The target is a four helix bundle protein from a Deltaproteobacteria bacterium: MGLRVMDEIVSLAVDISRVVCETRAHNGELASQLQRAWCQMATNTGEAQLRRGAKGNNRFDDALGEAKETYAALRYAAACQYADIDAELLRRVDGVAAVLYCLARRPQRG

The starting binder is a nanobody, numbered sequentially along its chain: QVQLVETGGGLVQPGGSLRLSCTASGFTITPYYYTWYRQAPGKQRELVAVITTGGGATNYTDSVRGRFTISRDNTKNMVYLQMNSLKPEDTAVYYCNVDDYDSWGQGTQVTVSS

Predicted structure:
């Protein structure tokens, strides 16, 4: 489960990078926000997979927050037509958030 | 004040099905997530399923994947859990939640036994 979410995040990298570049031509602040949120989502997920128990869960929860920011920024860019963002890209990012939600709430051993 | 009301529980035989419903009220904005949790006697409450309110993406704990389906109706603030192929280990009180709100409804008892 956790390893597969990182694979999906990496597979999205090309599309997210393209959207950041397209968005920057119209709104540099939104492009920077999207880039930072996406990068932080990826790094927090990578760190979380190296940890166990509550520390791992907390880091997945941080990654979830960044996934929500990424999703919101993508919706904003799509609504303003800053970038070519189809429903499949939105669905895949939303799917990453659903996986991170479950990972952040795994039962603690005790 | 968020209020959560779960219904649809009952006694079923192994292999049977149940459909749980949850009404959620008292929030001023659409929550980001609807969830189902469960708590078996002597165990901690555990996440069962999540659905996002935006794109409708779902995920499940491994023990129910392929057997349970979470769905929602954003216009009515309702969330559902279709439970198929029920097993004795699914016996628990089931609770819904929204955005991990810090209080819980009464839950609905699901009992799977011969």
């Amino acid at each position: 489960m956790g390893l597969r979410v990182m694979d999906e995040i990496v597979s999205l990298a090309v599309d997210i990078s393209r959207v950041v570049c397209e968005t920057r031509a119209h709104n540099g602040e939104l492009a920077s926000q999207l880039q930072r949120a996406w990068c932080q989502m990826a790094t927090n997920t990578g760190e979380a997979q190296l940890r166990r128990g509550a520390k791992g869960n907390n880091r997945f929860d941080d990654a979830l927050g960044e996934a929500k920011e990424t999703y919101a920024a993508l919706r904003y860019a799509a609504a303003c037509q800053y970038a070519d963002i189809d429903a499949e890209l939105l669905r895949r990012v939303d799917g990453v958030a659903a996986v991170l939600y479950c990972l952040a709430r795994r039962p603690q051993r005790g | 004040q968020v209020q959560l009301v779960e219904t649809g529980g009952g006694l079923v035989q192994p292999g049977g099905s149940l459909r749980l419903s949850c009404t959620a009220s008292g929030f001023t904005i659409t929550p980001y997530y609807y969830t189902w949790y469960r708590q078996a006697p002597g165990k901690q409450r555990e996440l069962v399923a999540v659905i996002t309110t935006g794109g409708g993406a779902t995920n499940y704990t491994d023990s129910v994947r392929g057997r349970f389906t979470i769905s929602r109706d954003n216009t009515k603030n309702m969330v559902y859990l279709q439970m198929n192929s029920l097993k004795p280990e699914d016996t628990a009180v089931y609770y819904c939640n929204v955005d991990d709100y810090d209080s819980w409804g009464q839950g609905t008892q699901v009992t799977v036994s011969s």

Every structure and binding outcome here is a computed prediction, with no measurement behind it.

In the binder's CDR2, T52 hydrogen-bonds to and rests against target D94, which the backbone of G55 also bonds to. How do T52V and G55N together change predicted binding? They erode it severely, and the candidate has no reliable docking position. Valine lacks threonine's hydroxyl, which may leave the carboxylate short of a partner, but either substitution could be responsible.

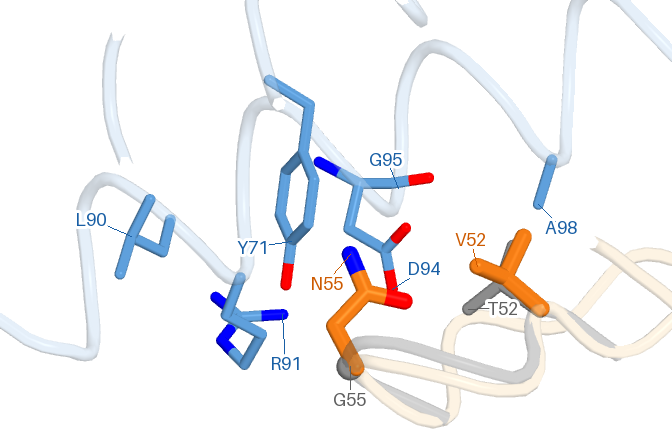
T52V and G55N laid onto the earlier pose near target D94, with old side chains gray, new ones orange and target residues blue. Dashes in these pictures mark polar contacts in a single prediction; the text follows the consensus of the predictions, so the two can differ.

Binder A57, also in CDR2, touches target D94 and bonds to it through its backbone. Is the predicted effect of A57H on affinity enhancing, neutral or detrimental? Strongly detrimental. The complex becomes uncertain, perhaps because a ring is too bulky so close to the target helix.

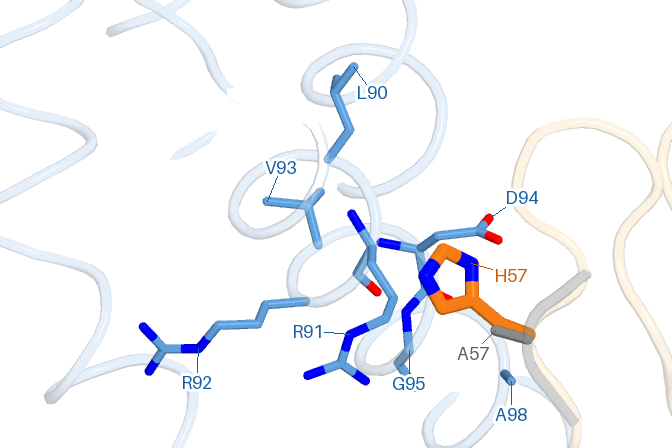
A57H laid onto the earlier pose, beside target R91, D94 and G95.

In CDR3, binder D100 forms a salt bridge with target R105 and a hydrogen bond with target Y101. Would D100S make the binder better? Probably not; it looks worse, and its placement is unsure. Serine is shorter and uncharged, so it likely gives up the attraction to the arginine.

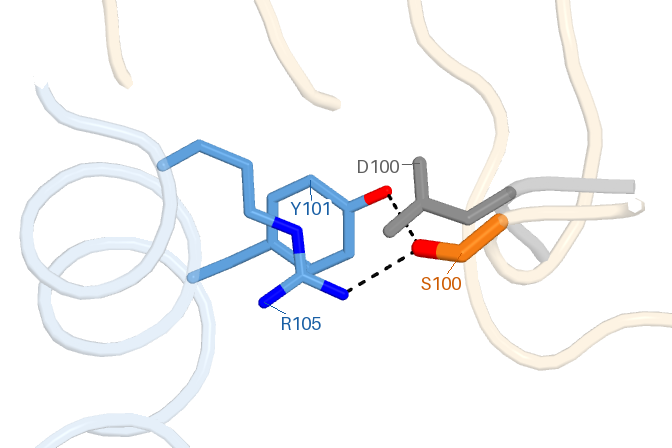
D100S with target Y101 and R105.

Binder Y32, in CDR1, lies against target K68, while binder T52 bonds to target D94. What do Y32I and T52N do to predicted binding? They weaken it greatly, leaving no dependable model of the complex. Losing the flat ring or changing the hydrogen-bond geometry could each matter, and this candidate cannot separate them.

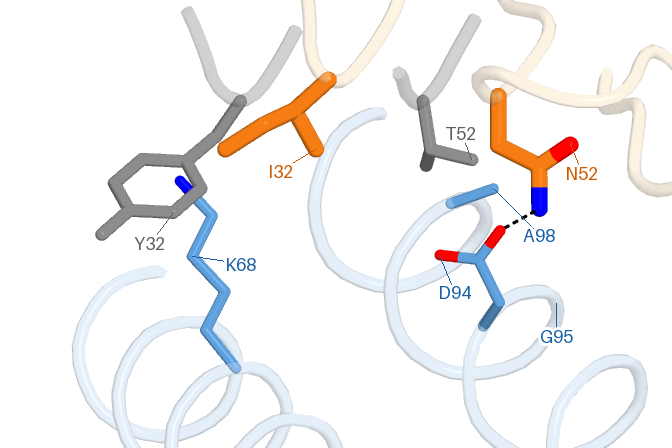
Y32I and T52N with target K68, D94, G95 and A98.

Binder A57 meets target D94 through both packing and a backbone hydrogen bond. How would you classify the computed effect of A57P? Neutral, so the starting design remains the running best. Proline, which has no backbone NH, loses that bond but nestles against target D94 and G95. Binder G56 also loses its bond to D94, while binder Y32 gains one, so gains and losses may roughly cancel.

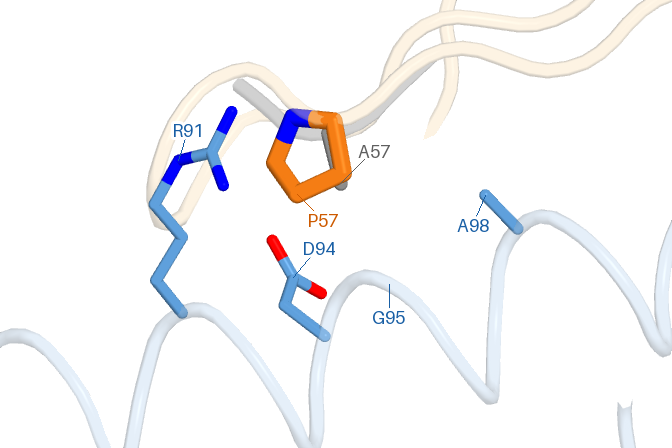
A57P beside target R91, D94, G95 and A98.

Binder N59, in CDR2, sits against target A98, V99 and C102. Would N59V improve the binder? Probably not; it looks worse, with no trustworthy pose. Valine might seem suited to these nonpolar neighbours, and the contacts do not explain the loss.

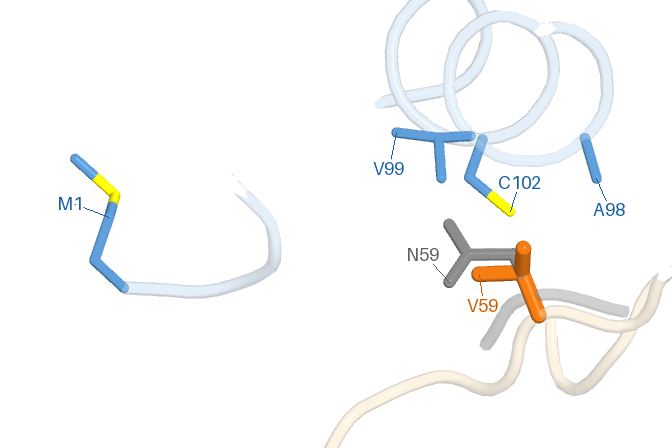
N59V with target A98, V99 and C102.

In CDR2, binder V50 touches target A98 and Y101, and the backbone of binder G56 bonds to target D94. How do V50I and G56K change modelled binding? They erode it, and the candidate cannot be placed with confidence. Isoleucine may crowd the interface or lysine may disturb the glycine-rich turn, but this pair alone cannot say which.

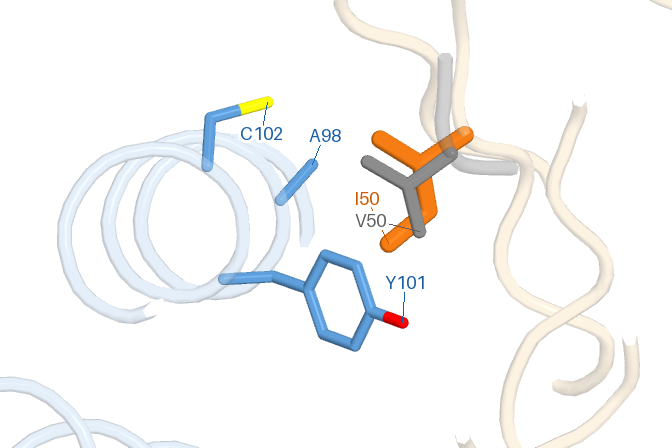
V50I with target A98, Y101 and C102.

Binder Y32 leans on target K68, and binder A57 contacts and bonds to target D94. Are Y32F and A57N together predicted to be enhancing, neutral or detrimental? Enhancing, and this candidate becomes the running best. F32 keeps target K68 and adds Y71 and A97. N57 hydrogen-bonds to target D94 and the backbone of R91, and lies against D94 and G95.

Elsewhere, binder Y37 gains a hydrogen bond to target Y101, binder D100 settles against that ring, and binder T52 reaches target A98, although binder G56 loses its bond to D94. Broader nonpolar contact and an amide that can donate hydrogen bonds are both plausible benefits, so neither substitution gets the credit alone.

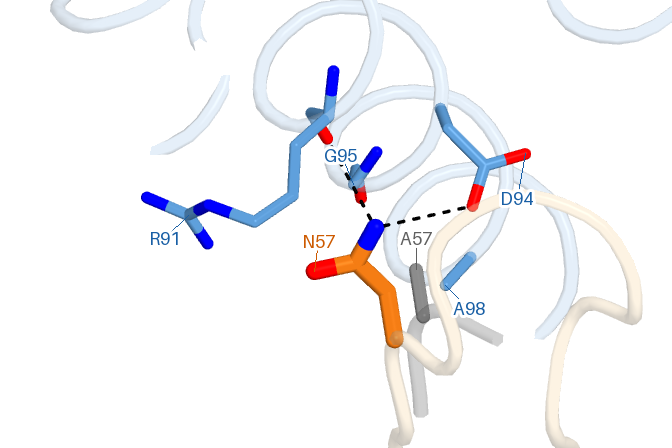
A57N with target R91, D94, G95 and A98.

In the running best, binder Y33 of CDR1 rests on target K68 and Y101. Would Y33P make a better binder? Probably not; it looks far worse, and no convincing complex emerges. Proline removes the aromatic surface and constrains the backbone right beside binder P31, which may distort the loop.

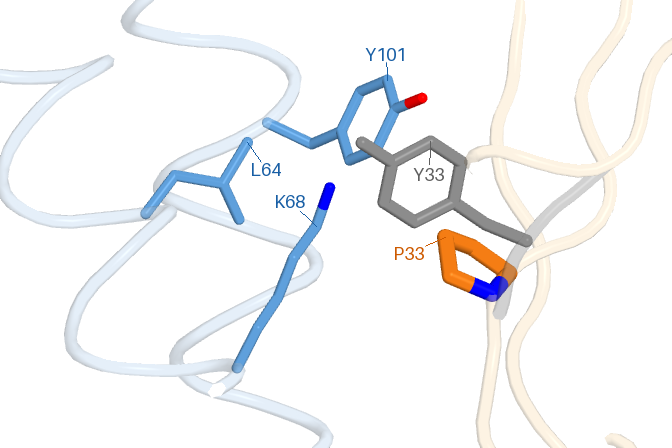
Y33P with target L64, K68 and Y101.

Binder V50 still touches target A98 and Y101. What does V50I alone do to predicted binding? It erodes it sharply, and the binding position is again in doubt. The substitution adds only one carbon, which suggests that valine already fills the available space.

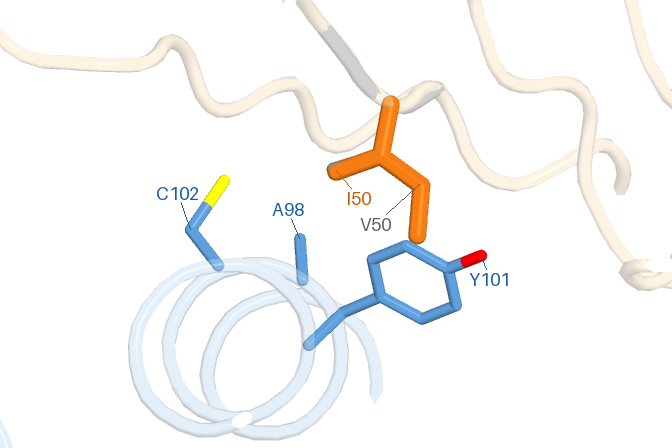
V50I laid onto the earlier pose, beside target A98, Y101 and C102.

Binder G55 contributes a backbone hydrogen bond to target D94. How would you classify G55D for predicted affinity? Strongly detrimental. The aspartate keeps that bond, adds one to target Y71 and touches R91 and D94, but it brings its negative charge close to that of D94. Binder F32 also loses target Y71, and binder Y37 its bond to target Y101. Charge repulsion probably outweighs the new contacts.

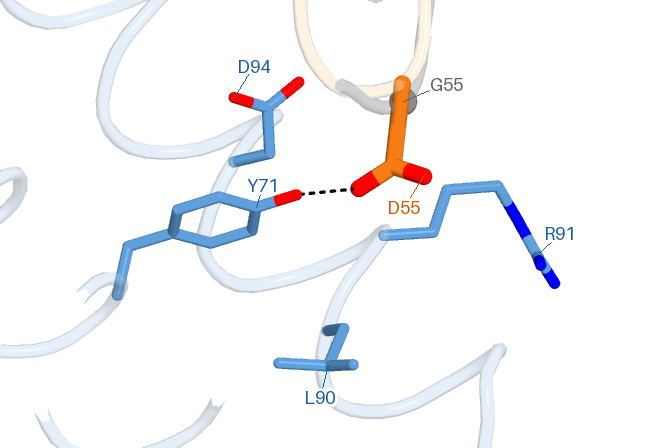
G55D among target Y71, L90, R91 and D94.

The ring of binder Y33 lies against target K68 and Y101. Would Y33F make the binder better? Probably, yes, and it is carried forward into the running best. F33 keeps target Y101 and trades K68 for L64 and A97, while binder N59 loses touch with target A98. Without its hydroxyl, the ring seems to settle into more hydrophobic surroundings.

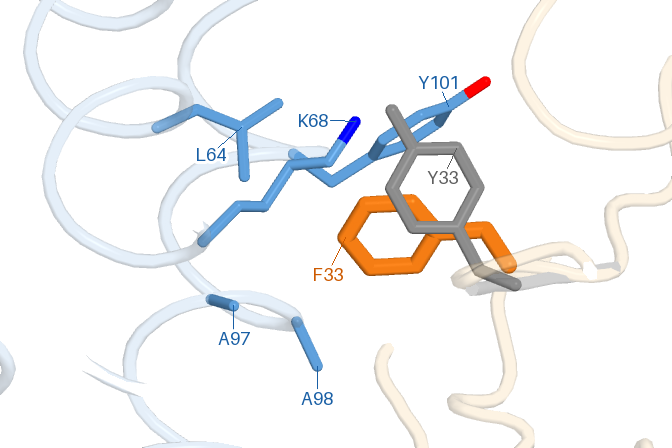
Y33F with target L64, K68, A97, A98 and Y101.

Binder V50 now rests on target Y101. How does V50L change computed binding? It erodes it, even though leucine reaches target A98 and C102 as well as Y101. More contact need not mean a better fit: as with isoleucine, the larger side chain may be crowding a tight spot.

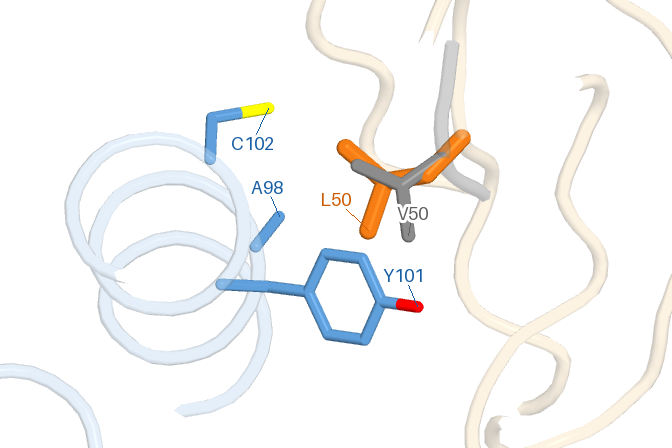
V50L with target A98, Y101 and C102.

Binder N57 bonds to target D94 and the backbone of R91, and touches G95. Is N57Y expected to enhance affinity, leave it alone or harm it? To harm it badly, with no well-defined complex. Tyrosine gives up the amide and, like histidine, is probably too large for a site that accepts alanine, proline and asparagine.

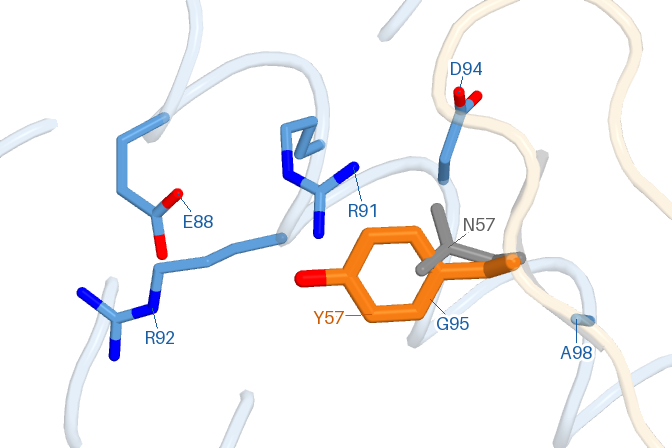
N57Y with target R91, D94, G95 and nearby residues.

The same binder N57 hydrogen-bonds to target D94 and the R91 backbone. Would N57D be an improvement? Probably not; it looks far worse. Aspartate forms a salt bridge with target R91 and still touches G95, but loses both hydrogen bonds and sits near the like charge of D94. Binder N59 regains target A98 as binder T52 loses it. Since the shape hardly changes, repulsion and the missing hydrogen-bond donor are the likely causes.

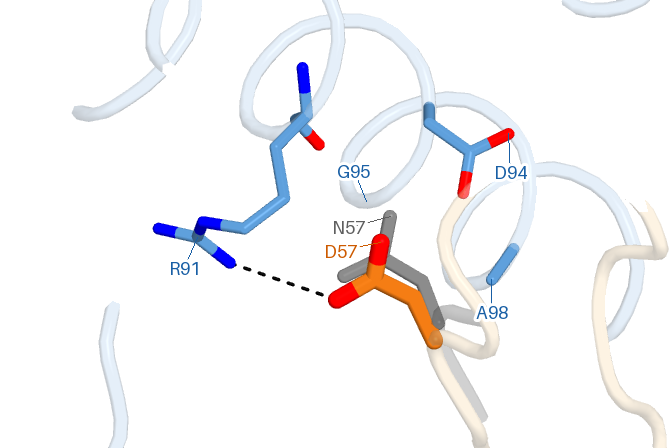
N57D with target R91, D94, G95 and A98.

Binder G55 meets the target through its backbone bond to D94. What does G55F do to predicted binding? It boosts it, and the candidate becomes the running best. That bond disappears, as does the contact of binder T52 with target A98, but the ring spreads across target Y71, A87, L90, R91 and D94. It appears to cover a patch that glycine left bare, without the charge that aspartate brought.

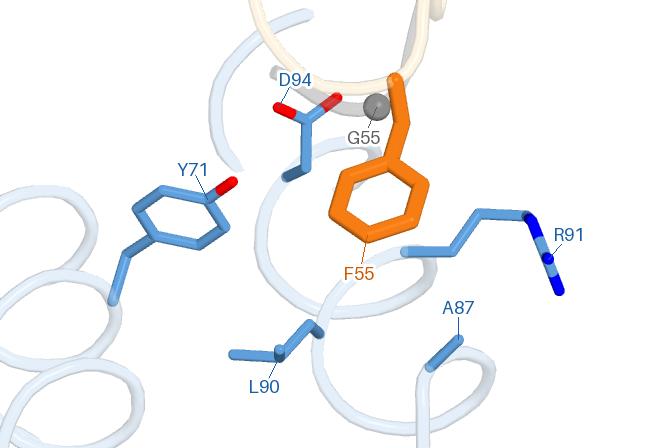
G55F among target Y71, A87, L90, R91 and D94.

Binder T52 bonds to and touches target D94, while binder N59 lies against target V99 and C102. Are T52R and N59T together enhancing, neutral or detrimental in the prediction? Strongly detrimental, and the docking is unresolved. Arginine could in principle pair with D94 but may be too long here, and threonine branches near the backbone as valine did at position 59. Their separate effects are unknown.

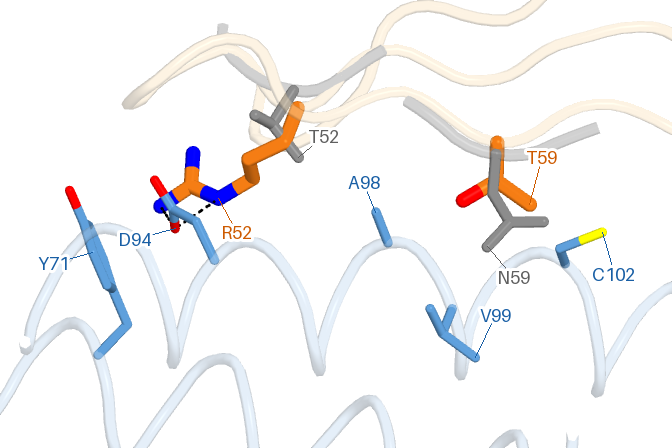
T52R and N59T with target Y71, D94, A98, V99 and C102.

The best design overall carries Y32F, Y33F, G55F and A57N. It has a confidently modelled interface and is predicted to bind far better than the start.

Its sequence is: QVQLVETGGGLVQPGGSLRLSCTASGFTITPFFYTWYRQAPGKQRELVAVITTGFGNTNYTDSVRGRFTISRDNTKNMVYLQMNSLKPEDTAVYYCNVDDYDSWGQGTQVTVSS

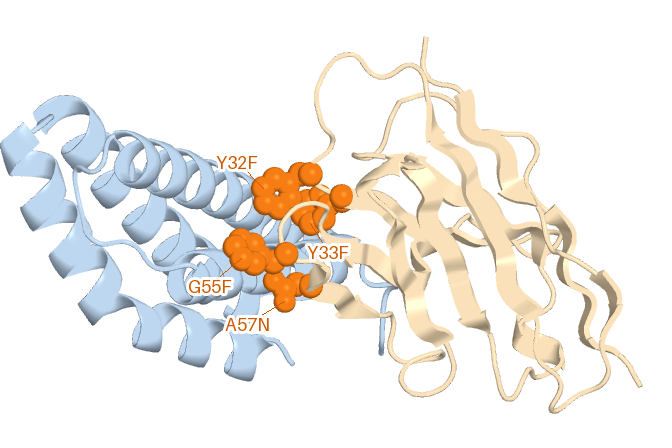
The final complex, with the target pale blue, the binder pale orange and the side chains that differ from the start as orange spheres.

Against this target, the predictions favor aromatic packing around a few well-placed polar contacts. Phenylalanine suits binder position 33, against target L64, A97 and Y101, and position 55, over target Y71, A87, L90 and R91. It also appears at 32, against target K68, Y71 and A97, though that gain is shared with A57N.

Around target D94, the predictions favor compact, uncharged hydrogen-bond donors: asparagine at binder 57 and threonine at 52, the latter only ever replaced alongside another substitution. A negative charge is favored at binder 100, facing target R105. Valine remains the choice at binder 50 and asparagine at 59, while binder T35, Y37 and L47, never varied, surround target Y101.

The predictions argue against acidic side chains at binder 55 or 57, bulky aromatic rings at 57, larger aliphatic side chains at 50, valine at 59, proline at 33 and removing the charge at 100.